Side-chain changes in a minibinder against a Microvirga DUF4142 protein

The surface this binder covered on its target, a DUF4142 domain-containing protein from Microvirga, was mostly helical. It combined a hydrophobic patch edged with glutamates, a more polar stretch further along the chain, and part of the N-terminal segment. The binder was a three-helix minibinder of 68 residues. Nothing was measured in a lab: the structures and the effect of every change were computed.

Target sequence: MHLRRLLIMALVLGATVPGLTQNVRAQGQGGSGEAGQTRQIAPEEFLRLAYSSATLQGQAAQLAAGRETRPEVKSYAATAAEFRLGHLQRIEAFAKERNLPLPSVKEFEHQVIIENLEPLDYLALSRRYAEIQLQALGQEIGIYQAASRSSSAEIKGFAEQVLPELQRQQEGAQKMYEAVKP

Starting binder sequence: SLDIEGLNKEERIEALEELIEIYREAKKEGDEELRAKLIPYAYEFLGNAPLYDSEEIKSKIRELMRII

Co-folded model of the target and the binder:
């Protein structure tokens, strides 16, 4: 049992898989002047990822704010839900003004995150929401950082306006996580 | 250590099944430190799911996410 667990931990901890690192470059706090500069994020790709992320975050925040959760989570989620309503409207307006499509469904990753949250209650929901905020905001910020370096002035300007707001959300999420982690 | 991209479909499913088992055991034993160390790897599998293009792998990822 412990030897098998050690072998599996070595696999998971030590594996560097090109497919696993691909999303880190596209979504992470990523590349200090590296792959992001070589690959420009297209406006349609940015909007697809940004809209899916904001939709996930709005749904997650409404769940955590609307159910019995730890006070630190409920307070953060209420603010996040309000932010995400406005954030989604800004993305929709931006896309409409430019005749750019928005997805009708979330990315698979975002769908699974909501499925993970929905059956949880009180402490489990509080902790999982906080965990998800750290992971999902990190990836979301990476998307906006890539867009802020884009040669497309339109998505660059939009991303530069939103990015500080996401960073404030991340700061609050860290405090929330520390308050509810085991 | 295994290269996840170098694994065939069955080997990837086995790796996910082993991760699920380790997580269930950690949760059952109340080993929150191990659980916390495993959570990021669950999100890495989830974020890379489209690269596998397999409903069986996606189903295992869903199972993993339900138990963490």
């Amino acid at each position: 049992m412990h030897l098998r667990r050690l072998l599996i931990m070595a696999l998971v901890l030590g594996a560097t898989v090109p497919g696993l690192t691909q999303n880190v470059r596209a979504q992470g706090q990523g590349g200090s002047g590296e792959a992001g500069q070589t690959r420009q994020i297209a406006p349609e790709e940015f909007l697809r990822l940004a809209y899916s992320s904001a939709t996930l975050q709005g749904q997650a925040a409404q769940l955590a704010a609307g159910r019995e959760t730890r006070p630190e989570v409920k307070s953060y989620a209420a603010t996040a839900a309000e932010f995400r309503l406005g954030h989604l409207q800004r993305i929709e307006a931006f896309a409409k003004e430019r005749n750019l499509p928005l997805p009708s469904v979330k990315e698979f990753e975002h769908q699974v995150i909501i499925e993970n949250l929905e059956p949880l209650d009180y402490l489990a929901l509080s902790r999982r929401y906080a965990e998800i905020q750290l992971q999902a905001l990190g990836q979301e910020i990476g998307i906006y950082q890539a867009a802020s370096r884009s040669s497309s002035a339109e998505i660059k300007g939009f991303a530069e306006q939103v990015l500080p707001e996401l960073q404030r959300q991340q700061e609050g999420a860290q405090k929330m996580y520390e308050a509810v982690k085991p | 250590s295994l290269d996840i991209e170098g694994l065939n479909k069955e080997e990837r499913i086995e790796a996910l099944e082993e991760l699920i088992e380790i997580y269930r055991e950690a949760k059952k034993e109340g080993d929150e430190e191990l659980r916390a160390k495993l959570i990021p790897y669950a999100y890495e599998f989830l974020g890379n799911a489209p690269l596998y293009d397999s409903e069986e792998i996606k189903s295992k990822i869903r199972e993993l996410m339900r138990i963490i």

In the starting model, binder residues Leu46, Ala49, Lys58, Arg62 and Met65 gathered around the patch formed by target Phe108, Val112 and Ile113. Salt bridges joined binder Arg62 to target Glu115 and binder Arg35 to target Glu131. Each trial altered the running best, the highest-ranked design up to that point.

The first trial was P50N, and the variant's predicted grip on the target was tighter than before. Neither residue held a steady target contact at this position in helix 2, but the binder shifted and its Ile22 came to rest against target Met9. Proline restricts the backbone and lacks an amide hydrogen, so replacing it may have let the helix settle more comfortably. P50N was kept.

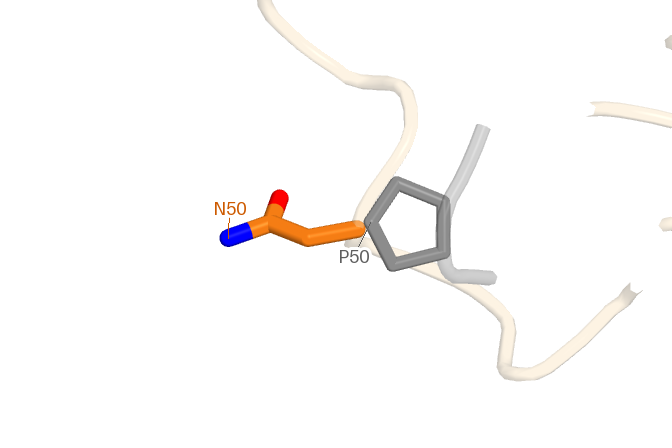
P50N, with no target residue near enough to draw; close-ups show the old side chain in gray, the new one in orange and target residues in blue. Throughout, dashed lines are the polar contacts of just the one model drawn; the description keeps to bonds found in a majority of the models.

When E18F and I68L were introduced together, predicted binding stayed about the same. In helix 1, Glu18 had leaned on target Ile8, whereas Phe18 met Met9. At the binder's tail, Ile68's backbone hydrogen bond to target Arg128 gave way to packing between Leu68 and that arginine. Binder Leu2 also reached target Val12. These exchanges may have roughly cancelled, and neither change was kept.

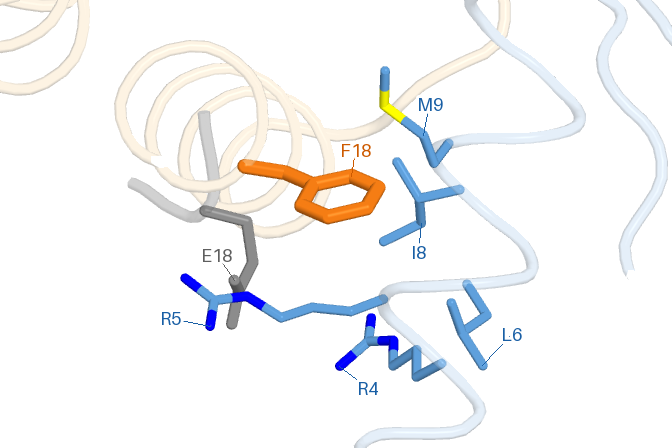
E18F beside target Arg4, Arg5, Leu6, Ile8 and Met9.

Set against the running best, G47N was predicted to bind more tightly. Gly47, in helix 2, had only grazed target Glu109 and Gln139, while Asn47 settled against Gln139. A small polar side chain plausibly suited this polar spot, filling space that glycine left empty. Binder Tyr43 lost its contact with target Glu131 as the pose adjusted, but G47N still joined the running best.

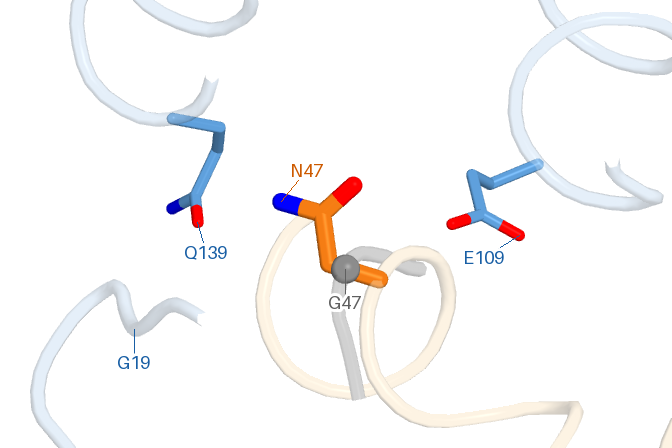
G47N with target Gly19, Glu109 and Gln139.

Carrying N48L, the binder was expected to attach about as firmly as before. Although next door in helix 2, this position had no lasting target contact as either asparagine or leucine. Elsewhere, binder Leu38 and Tyr41 picked up target Leu11, while binder Leu46 let go of target Phe108. The rearrangement brought no net benefit, and Asn48 stayed.

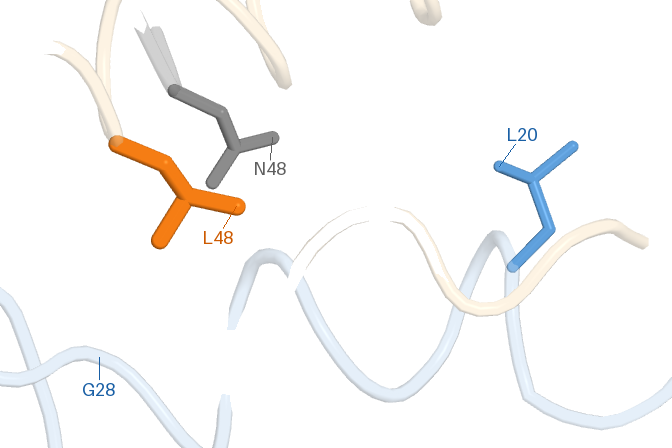
N48L with target Leu20 and Gly28.

With A49I, computed binding deteriorated versus the running best. Both side chains sat against target Phe108 from helix 2, but isoleucine is bulkier and branches close to the backbone, so it may have nudged the helix out of place. Among several shifts, binder Ile39 lost target Glu131 and binder Leu46 lost Phe108, although the latter loss had been harmless in the previous trial. New contacts from binder Tyr41 and Tyr43 did not compensate, and Ala49 stayed.

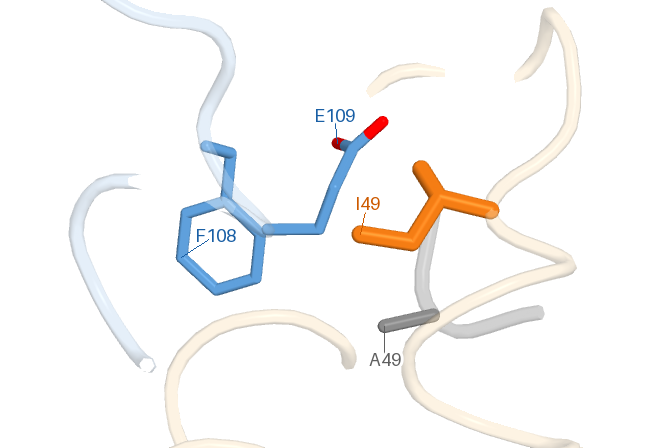
A49I beside target Phe108 and Glu109.

The next variant combined E32L and E44F, and its modelled grip was far looser than before. Glu32 had lightly brushed target Pro182, while Leu32 had no stable partner. Position 44 had none in either form. Two charges on helix 2 had thus become hydrophobic side chains with no steady place on the target. The pose moved, but the contacts did not explain so large a drop or show which change caused it. Both were dropped.

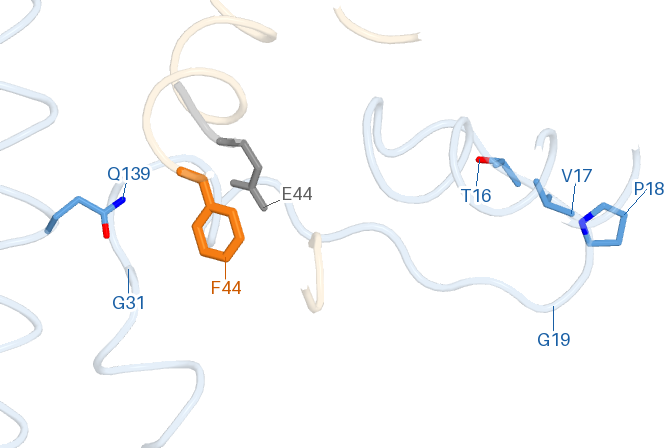
E44F with target Thr16, Val17, Pro18, Gly19, Gly31 and Gln139.

Once A26V and I61V were introduced, predicted binding improved. Position 26, in helix 1, made no consistent target contact before or after. In helix 3, Ile61 had rested on target Phe108, which the shorter Val61 scarcely reached, and binder Leu46 also came away from that ring. Lost contacts offered no obvious reason for a gain, though the binder's helices may have fitted together differently. Both changes were carried forward, with neither earning separate credit.

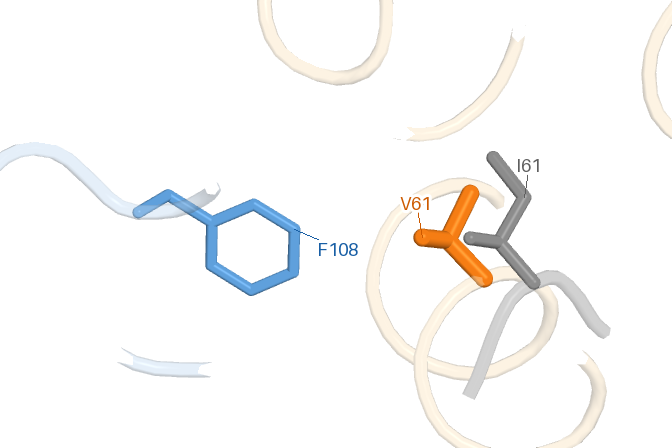
I61V beside target Phe108.

The R66K variant and the running best were predicted to bind about equally. Arginine and lysine each only skimmed target Asn116 from helix 3. Exchanging one long, positive side chain for another at the rim of the interface apparently mattered little, and Arg66 was retained.

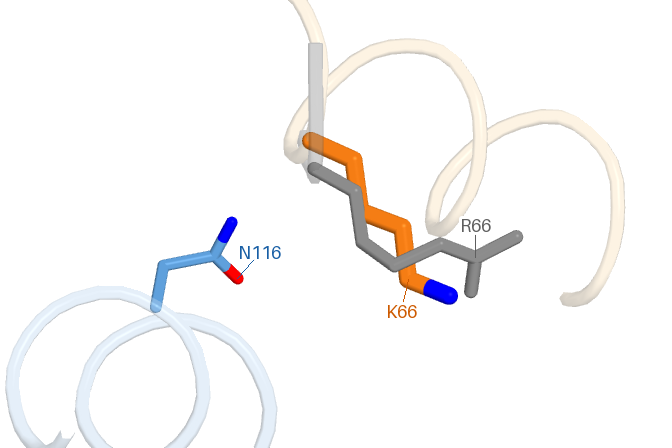
R66K beside target Asn116.

Carrying R62H, the binder was expected to attach far less firmly. Arg62, in helix 3, had done two jobs, lying against target Phe108 and Val112 while forming a salt bridge with Glu115. Histidine preserved the packing, but it is shorter and mostly uncharged at neutral pH, and the salt bridge disappeared. Since the pose held still, that lost charge pair was the likeliest cause. Arg62 stayed.

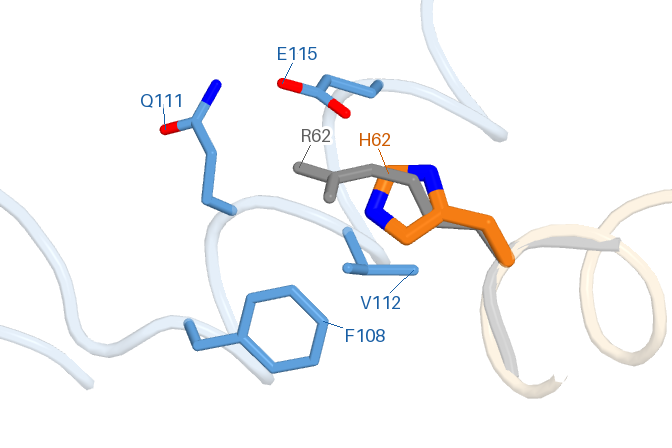
R62H among target Phe108, Gln111, Val112 and Glu115.

With L34A, computed binding held steady versus the running best. Leu34, in helix 2, had lain against target Ile8, and trimming it to alanine removed the contact. This hydrophobic pairing with the target's N-terminal helix seemed dispensable, but removing it offered no advantage, so Leu34 remained.

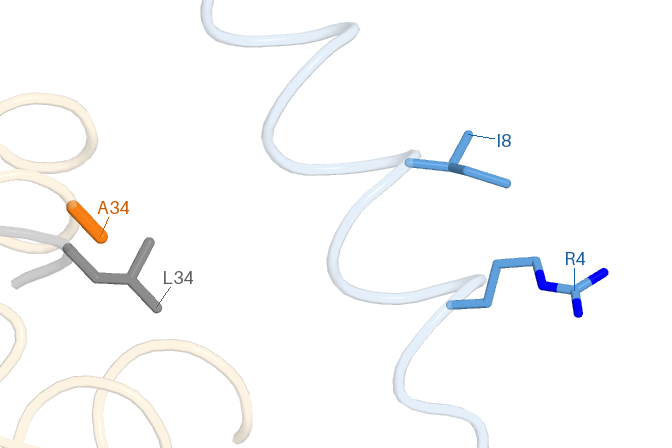
L34A with target Arg4 and Ile8.

The L2F variant's predicted grip was neither appreciably tighter nor looser than before. In the binder's opening loop, Leu2 had made only glancing contact with target Thr16. Phe2 instead nestled against target Leu11, and binder Tyr41 gained a hydrogen bond to that leucine's backbone. The chemistry was reasonable, but perhaps the loop was too mobile to profit from it. The change was set aside.

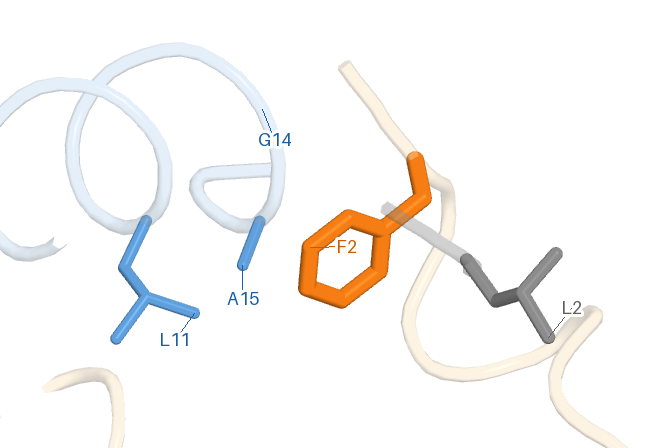
L2F with target Leu11, Gly14 and Ala15.

When E32V was introduced, predicted binding weakened sharply. Glu32 had rested against target Pro182, and valine made no lasting contact. The binder moved: its Ile39, Tyr43 and Leu46 lost target Glu131, Ile113 and Val112 respectively, while Tyr43 found target Gln139 and Tyr52 found Phe108 and Glu109. This trial isolated position 32, suggesting that the glutamate helped seat helix 2 and that E32L could have contributed to the earlier drop. Glu32 stayed.

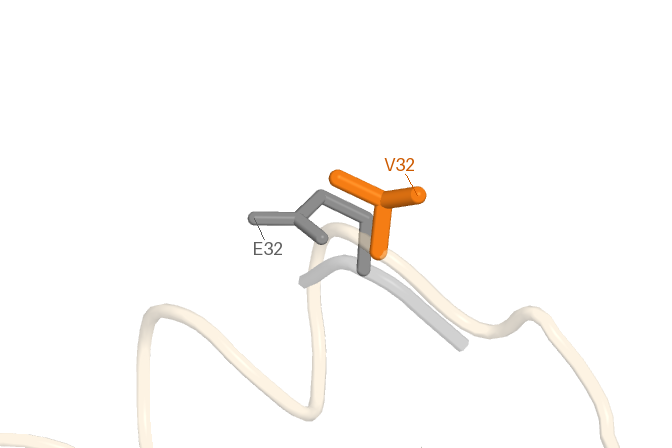
E32V, with the old binder laid onto the new pose and no target residue near enough to draw.

Compared with the running best, a variant with I4N and E5L was predicted to bind about the same. In the opening loop, Ile4 had sat against target Pro18, whereas Asn4 just grazed Thr16. Leu5 gave up the hydrogen bond that Glu5 had made to target Thr21. Binder Leu51 gained a contact with target Val24, so either that offset the losses or the loop contacts were worth little. Neither change was kept.

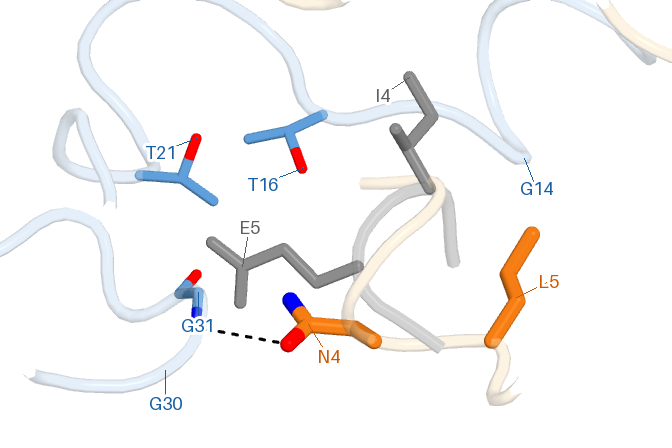
I4N and E5L near target Gly14, Thr16, Thr21, Gly30 and Gly31, with the old binder laid onto the new pose.

Carrying I22M and R62H, the binder was expected to hold on much less firmly. In helix 1, Met22 reached target Met9, where Ile22 by now had no steady contact. His62 kept target Val112, lost Phe108, and made a hydrogen bond to Glu115 in place of the salt bridge. Given the result for R62H alone, histidine was probably responsible, with a hydrogen bond apparently a poor substitute for the charge pair. Both changes were dropped.

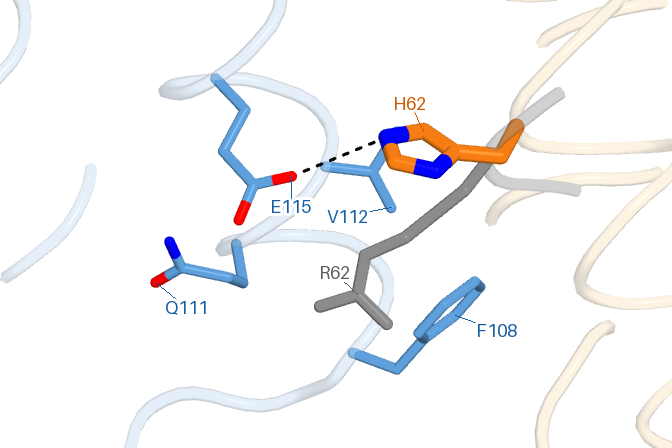
R62H with target Phe108, Gln111, Val112 and Glu115.

With Y23M and I68A, computed binding improved over the running best. Position 23, in helix 1, had no steady target contact either way. At the tail, Ile68 had brushed target Arg128 and Glu131, and Ala68 brushed only Arg128. As the pose shifted, binder Ile39 lost target Gln135, while binder Tyr43 gained both packing and a hydrogen bond with target Glu131. A tyrosine hydroxyl pairs well with a carboxylate, which may explain the gain, though the two changes could not be separated. Both were kept.

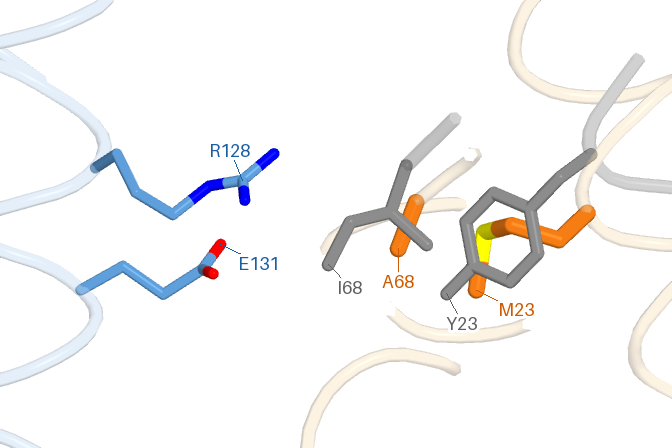
Y23M and I68A with target Arg128 and Glu131.

That variant was the best overall. It carried Y23M, A26V, G47N, P50N, I61V and I68A, and its predicted binding was far better than the starting design's. Its interface was modelled with confidence and included a hydrogen bond from binder Asn50 to target Glu109 and a salt bridge from binder Asp31 to target Arg5.

Final binder sequence: SLDIEGLNKEERIEALEELIEIMREVKKEGDEELRAKLIPYAYEFLNNANLYDSEEIKSKVRELMRIA

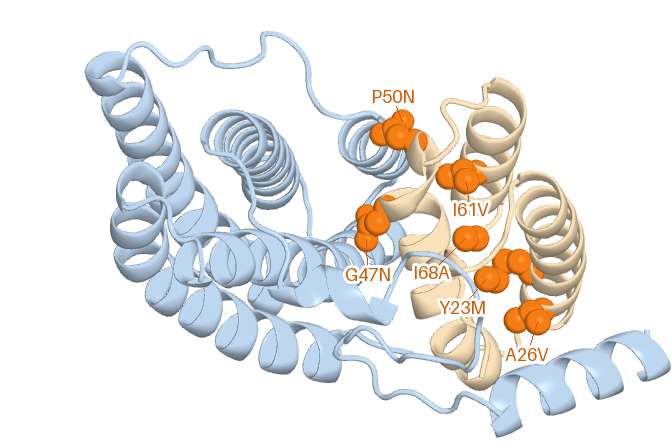
The final complex, with the target in pale blue, the binder in pale orange and the side chains that differ from the start as orange spheres.

For this target, the predictions favored a binder that covered the hydrophobic patch and answered the charges around it. Binder Leu46, Met65 and Lys58 supplied much of that cover, though none was varied. The clearest preferences were arginine at binder position 62, to pair with target Glu115, glutamate at 32 near target Pro182, and a small side chain at 49 against target Phe108. Asparagine was favored over glycine at 47 and over proline at 50, while binder Arg35 and Tyr43 engaged target Glu131 in the best model.

The predictions argued against histidine at 62, a hydrophobic replacement at 32 and branched bulk at 49. Adding hydrophobic side chains at binder positions 2, 18 and 48 brought no benefit in the variants tried. The changes at 23, 26, 61 and 68 were favored only as the pairs in which they were tested, possibly because they adjusted how the binder sat on the target.